The binding site on this UPF0157 protein from Glutamicibacter mixes aromatic rings with long, positively charged side chains. A binder has to cover the rings, shedding water from them, without leaving the neighbouring charges buried and unpaired.

Target sequence: MDKVILHESQWEQWRERAQREITELVPLVGEAKLEHIGSTSVPQMPAKDVVDILIGVEPQRIQLLAQELKAHGYDLEGNFPDHCWLSLPSRQNRQSIIHIVQIDSRRWTRRIAFRDLLRESASARAKYLSIKREAAGSTENWDAYTQSKTQVVNELLSSIGIE

Starting minibinder: QEEEEEEEEESEEDDEINEELEEELQELMDEALKLAKSNGKDAEKYRNQLEEIFWEAIDDGFGLETFIQFFKKMIAQLQ

This is the structural model for those sequences.
Amino acid sequence: MDKVILHESQWEQWRERAQREITELVPLVGEAKLEHIGSTSVPQMPAKDVVDILIGVEPQRIQLLAQELKAHGYDLEGNFPDHCWLSLPSRQNRQSIIHIVQIDSRRWTRRIAFRDLLRESASARAKYLSIKREAAGSTENWDAYTQSKTQVVNELLSSIGIE
Amino acid sequence: QEEEEEEEEESEEDDEINEELEEELQELMDEALKLAKSNGKDAEKYRNQLEEIFWEAIDDGFGLETFIQFFKKMIAQLQ
Repeated sequence: MDKVILHESQWEQWRERAQREITELVPLVGEAKLEHIGSTSVPQMPAKDVVDILIGVEPQRIQLLAQELKAHGYDLEGNFPDHCWLSLPSRQNRQSIIHIVQIDSRRWTRRIAFRDLLRESASARAKYLSIKREAAGSTENWDAYTQSKTQVVNELLSSIGIE
Repeated sequence: QEEEEEEEEESEEDDEINEELEEELQELMDEALKLAKSNGKDAEKYRNQLEEIFWEAIDDGFGLETFIQFFKKMIAQLQ
């Protein structure tokens, strides 16, 4: 199990990587909404050096699109009816993760709202960064730290009315 | 062509293993929800909690095997 490494913000490079990857995805995904999400989408936020892209589609397209991306060289790591995710260039060297979910679903809405909250609130950034740093410092309590991070995310979203 | 064929063969074997792990994880999630209902918990709220844990684990780079281990621990806490 690899240790989580947080890099100081490389916002310009992460933004450029996300834009390039979205551009390459557009001809493959057809009618879909694509968003750069996660900590790399937040200016001046320390993060893992892994860009997250969220693709929103109709629910019946989730797994079909995952197979289409796999056929084009994306590494399909998880294949579930409500959520698929793929790594680029591979799960052994993740530079980006592509998530496919139902557009405007709870999964979509929470990720977009969380990104926007972190962009707009220094206190939210500080709270989330604090728990991420605690998790990054331990390999033996991953389950406890994952639950603690989840609780922080839930508290932050609840504070703006998103459950 | 030879590299392409070799990668394709390994990819098919990895797909079968991945499918088994995905099935196991789905079963664990279903079991966790069933146990939560049996314990009088709000099933929708608990499902939402598991979903967020799922996202955080993916963000931390966990593979399906490690993910399964995490959910097994979660289920044990419900029993």

All structures and binding effects described here came from a predictive model, with no laboratory testing.

The binder had three helices. Helix 1 lay near the target's F80, helix 2 ran past its histidines and arginines, and helix 3 reached its W85 and W142. Each candidate was made from the working design, the best so far, and compared with it. Substitutions always refer to the binder and came in groups, so explanations are inferences.

The first candidate carried E51S, E52G and F70Y, and its predicted affinity was lower. The two helix 2 glutamates had formed salt bridges with the target's R106, R107, R110 and R111. Serine and glycine offered only neutral hydrogen bonds, probably a poor exchange beside so much positive charge.

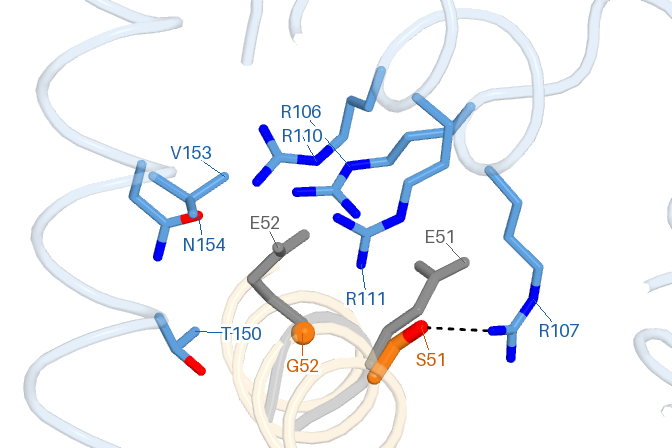
E52G and E51S near the target's R106, R107, R110 and R111, with old side chains gray, new ones orange and target residues blue. Here and below, any dashes link polar atoms that lie close in one sampled model; a bond that most other predictions lack is treated as absent in the text.

With L25F, Q49Y, E52D and I53V, predicted binding was improved. F25 set a ring against the target's F80, Y49 gained a hydrogen bond to target Q147, and V53 touched both Q147 and T150. The shorter D52 paired with target R106 and R110, while binder E56 took over R111. These shared the credit, and all four were carried into the working design.

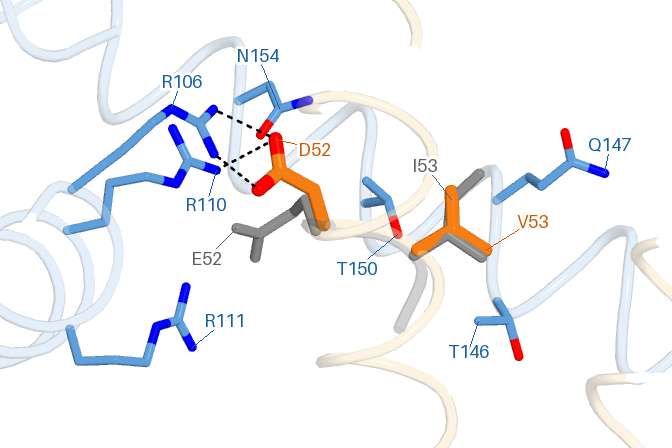
E52D and I53V beside target R106, R110, Q147 and T150.

F54G, W55Y and F62A together made the modelled interaction weaker. G54 no longer reached the target's W85, Y55 lost target H99 and R111, and A62, in the loop after helix 2, lost target W142. Each shrank an aromatic side chain, probably uncovering surface.

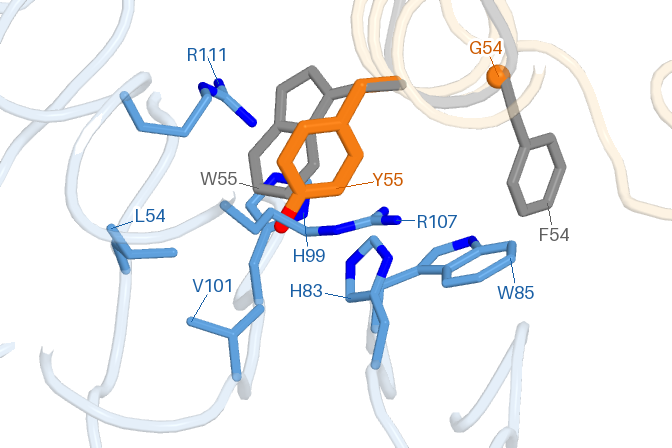
W55Y and F54G near target H83, W85, H99 and R111.

Next came N48M, A57G, F62M and F67Y, and predicted affinity decreased. M62 kept the target's W142 but lost its M1, and binder E56 no longer paired with target R111. Glycine's flexibility may also have destabilized helix 2.

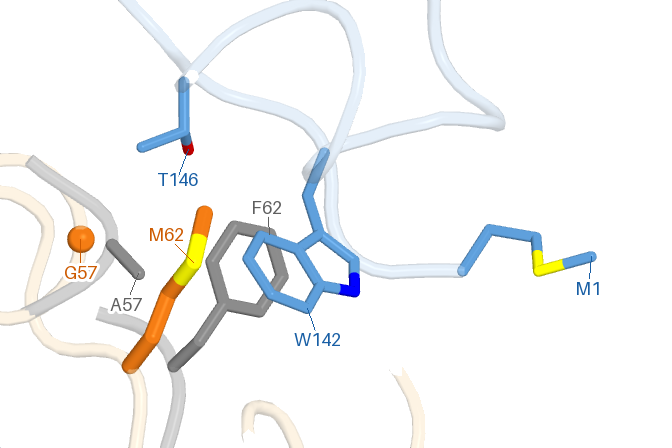
F62M and A57G beside target M1, W142 and T146.

For E22V, Q26M and I58V, predicted affinity was much lower. Valine at 22 could not replace glutamate's hydrogen bond to the backbone of target N79, and V58 slipped off target W85. M26 did reach target F80, but the whole binder shifted, making blame hard to assign.

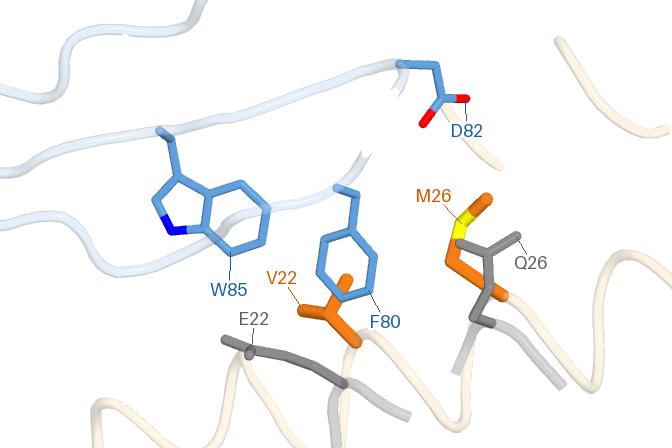
E22V and Q26M near target F80, D82 and W85, with the old binder laid onto the new pose.

E56Y, I58V and D60W left the binder far less likely to bind, by the model. E56 had formed salt bridges with the target's R111 and K149, and D60 with K149. The new rings lay along that lysine but could not balance its charge, which plausibly outweighed their added nonpolar contact.

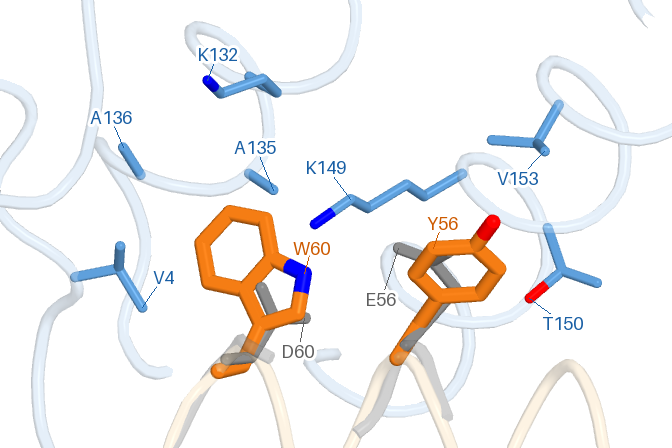
E56Y and D60W around target V4, A135, K149 and V153.

When F25E, E51R and F62I were combined, predicted binding was greatly reduced. The model could not place this binder reliably, so its contacts were unknown. A charge facing the target's F80 and an arginine facing its R107 were both reasonable suspects.

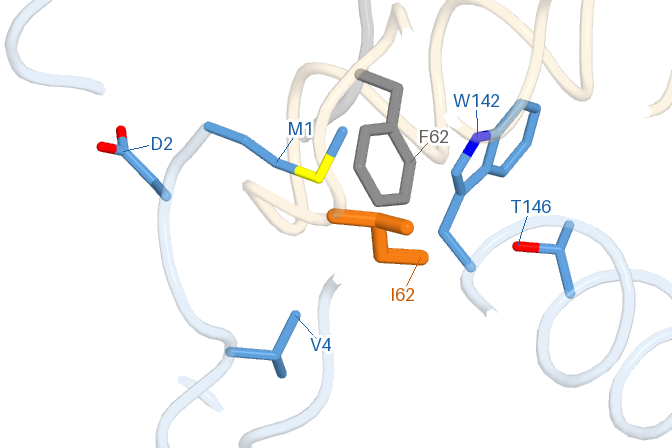
F62I near target M1 and W142, with the variant laid onto the earlier design's pose.

A candidate with E51K, E56M and F70I had lower predicted affinity. K51 traded a salt bridge with target R107 for one with target D82, removing a clash of like charges. M56, however, gave up both of glutamate's salt bridges, and I70 lost target Q147, possibly cancelling any benefit.

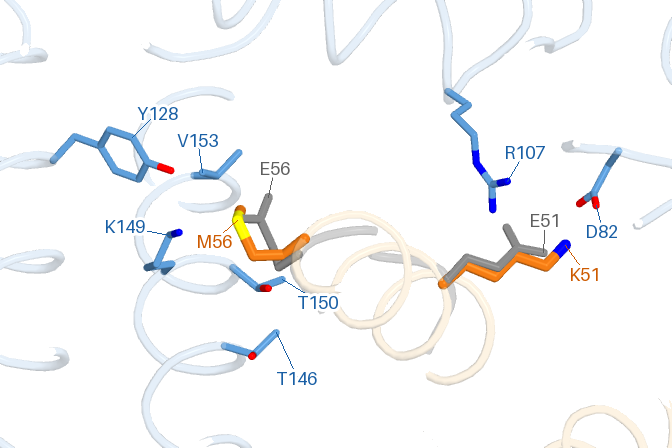
E56M and E51K near target D82, R107, T146 and K149.

The modelled interaction got weaker with E22Q, D52L and L64W. Q22 kept the backbone hydrogen bond to target N79, and W64 added one to target E77. L52 merely rested against target R110, so losing aspartate's two salt bridges was a likely cost.

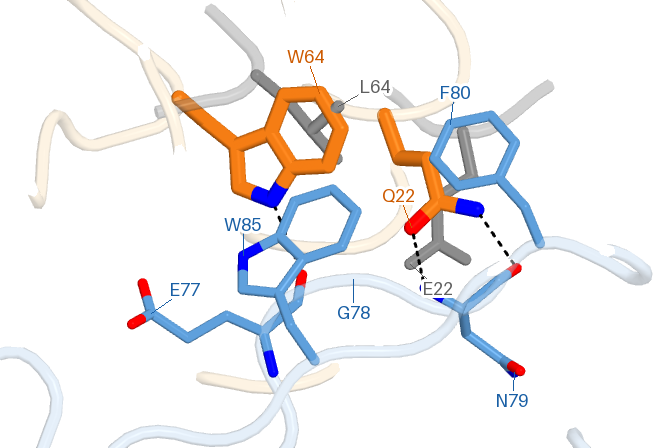
E22Q and L64W beside target E77, N79, F80 and W85.

After D52E, W55Q, D60N and F62I, predicted affinity decreased. E52 kept both arginine partners, but Q55 retained only target R111, leaving H83, H99 and R107. A flexible amide probably covered these flat groups less well than a ring. N60 also reduced the salt bridge with target K149 to a hydrogen bond.

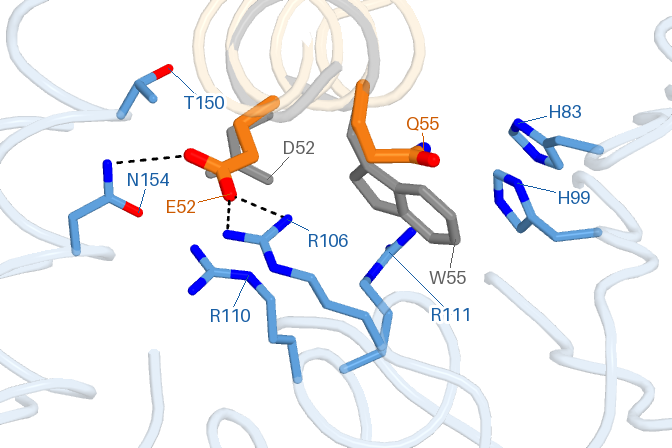
W55Q and D52E among target H83, H99, R106, R110 and R111.

N18D, D52L and F62L gave reduced predicted binding. D18 formed a salt bridge with the target's R91, but L52 again forfeited those with target R106 and R110, and L62 lost target M1. The arginines seemed to need an acidic partner here.

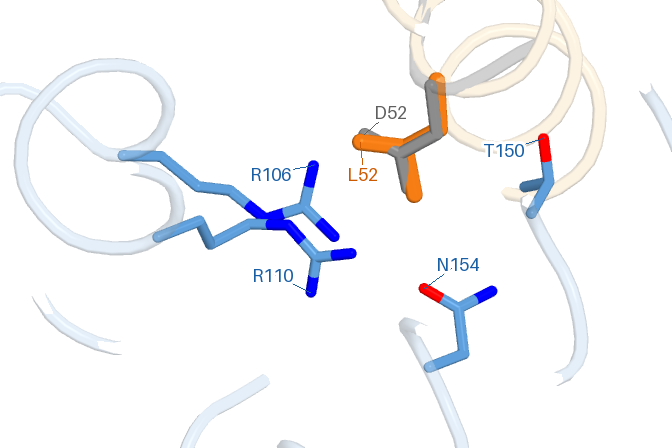
D52L facing target R106 and R110.

With K41L, N48D, L64P and K73R, the binder was less likely to bind, by the model. D48 gained a salt bridge with target R106, and P64 and R73 kept their predecessors' partners. Binder E22 lost its hold on target N79, perhaps because proline altered the start of helix 3 and, with it, the fit between helices.

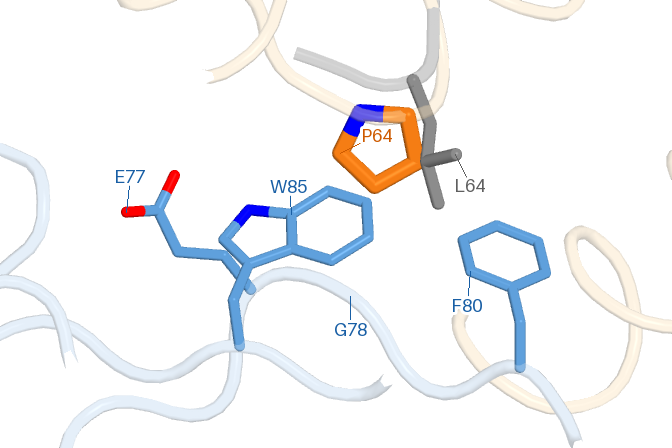
L64P near target E77, F80 and W85.

The combination N18D, W55F and F67M made the modelled interaction stronger. D18 replaced two hydrogen bonds with a salt bridge to target R91, and M67 reached target W85. F55 kept all four of tryptophan's partners, and the smaller ring may have let binder I58 and D59 make their new contacts with target H99. This became the working design, though N18D's earlier appearance showed that it could not ensure a gain.

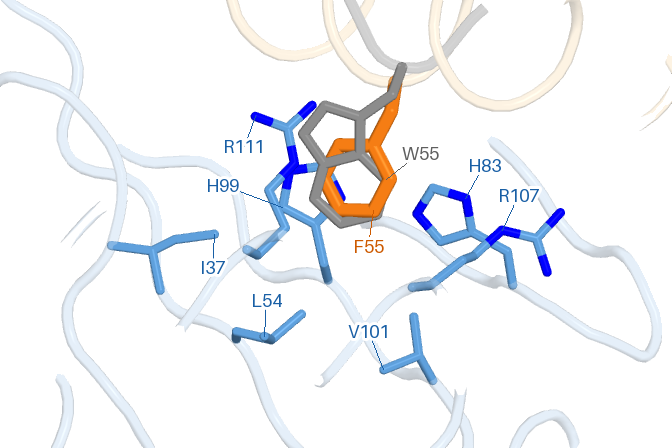
W55F among target H83, H99, R107 and R111.

For F55W, I58V, F70L and K73R, predicted affinity was lower. The restored tryptophan touched target I37 instead of R107, and both V58 and binder D59 lost target H99. That fitted the idea that phenylalanine and isoleucine suited this spot as a pair.

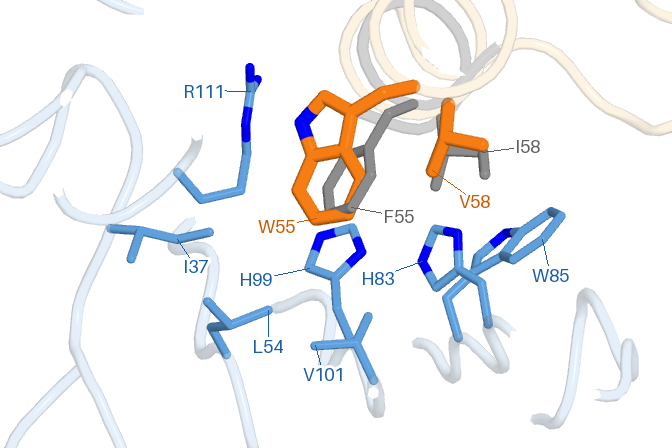
F55W and I58V near target I37, H83, W85 and H99.

N48L, V53H, I58F and F62I sharply decreased predicted affinity. H53 lost the target's T150, F58 its H99 and I62 its M1, while binder Y49 lost its hydrogen bond to target Q147. Two bulkier rings on helix 2 may have kept it from seating closely.

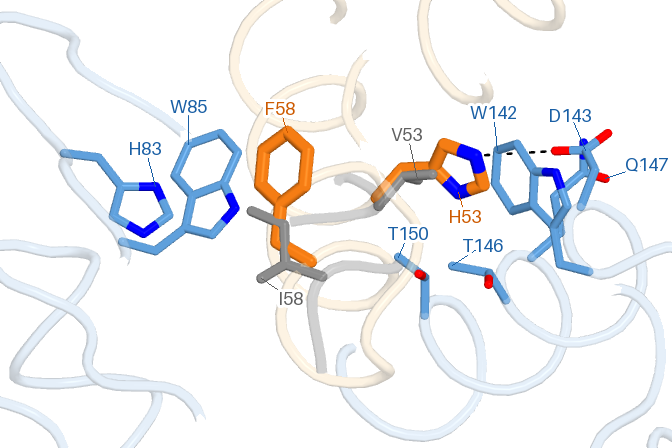
V53H and I58F near target W85, T146, Q147 and T150.

Predicted binding was reduced with D15S, I58L and F62Y. S15 turned a salt bridge with the target's K70 into a hydrogen bond, whereas Y62 kept both of phenylalanine's partners. L58 lost target H99 despite matching isoleucine in size, suggesting that branching mattered.

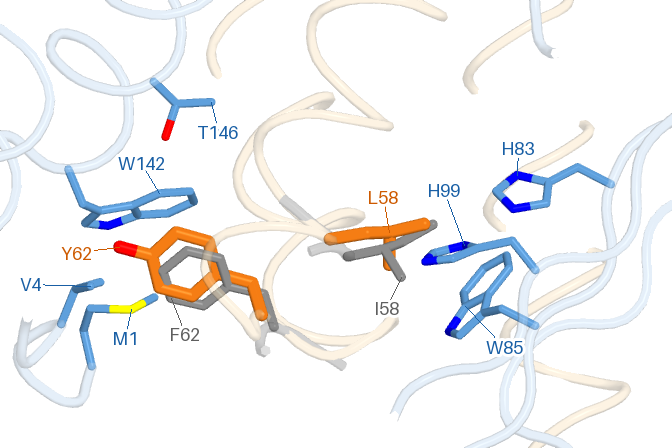
F62Y and I58L near target M1, W85, H99 and W142.

E22V, N48D, F55W and I58V made the modelled interaction much weaker. D48 again paired with target R106, but V22 lost target N79, V58 lost H99, and W55 exchanged target R111 for V101. Both candidates combining E22V with I58V fell steeply, although neither separated their effects.

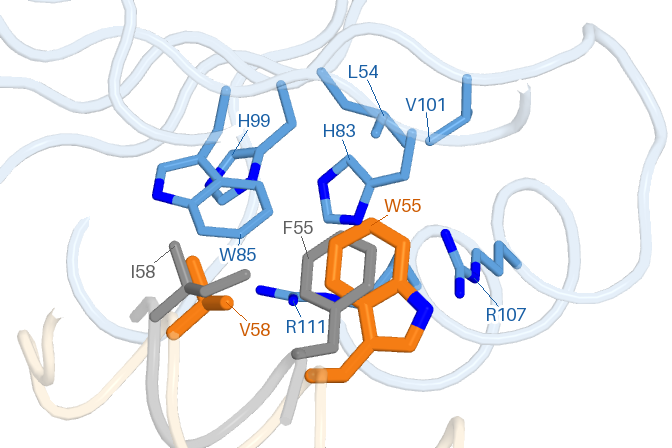
F55W and I58V beside target W85, H99, V101 and R111.

With F25R, L64F and K73P, predicted affinity was far lower. F64 stayed against the target's F80, but R25 only grazed it, and helix 1 lost its links to target N79 and R91. P73 gave up lysine's bonds to target N141 and D143 and probably disrupted helix 3.

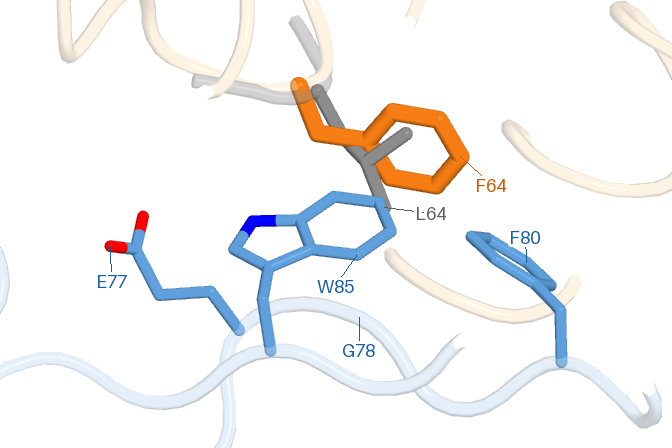
L64F beside target E77, F80 and W85.

The best design overall was therefore the one made with N18D, W55F and F67M, which also inherited L25F, Q49Y, E52D and I53V. Its interface was predicted with confidence.

Final sequence: QEEEEEEEEESEEDDEIDEELEEEFQELMDEALKLAKSNGKDAEKYRNYLEDVFFEAIDDGFGLETMIQFFKKMIAQLQ

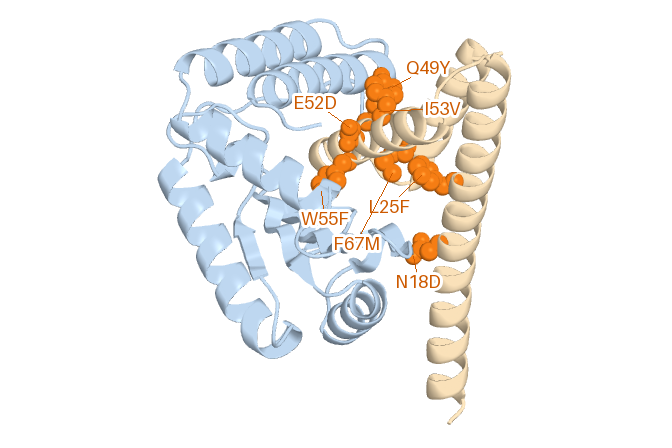
The final complex, with the target pale blue, the binder pale orange and side chains that differ from the start as orange spheres.

The predictions favored a nonpolar core surrounded by matched charges. At the core, the binder did best with phenylalanine at 55 and isoleucine at 58 against the target's H83, H99 and W85. Around them, F25 and L64 covered target F80, M67 met W85, and F62 and F70 covered W142. Y49 and a compact V53 suited the surface around target Q147.

The model also favored acids at binder positions 51, 52, 56 and 60, facing the target's arginine cluster and K149, and at 15 and 18, facing its K70 and R91. Binder E22 supplied a hydrogen bond to target N79, and K73 paired with target D143. Although no substitution was tested alone, the predictions argued against swapping these acids for nonpolar groups, putting a charge at 25, reshaping 58, shrinking 62, or introducing glycine or proline into the helices.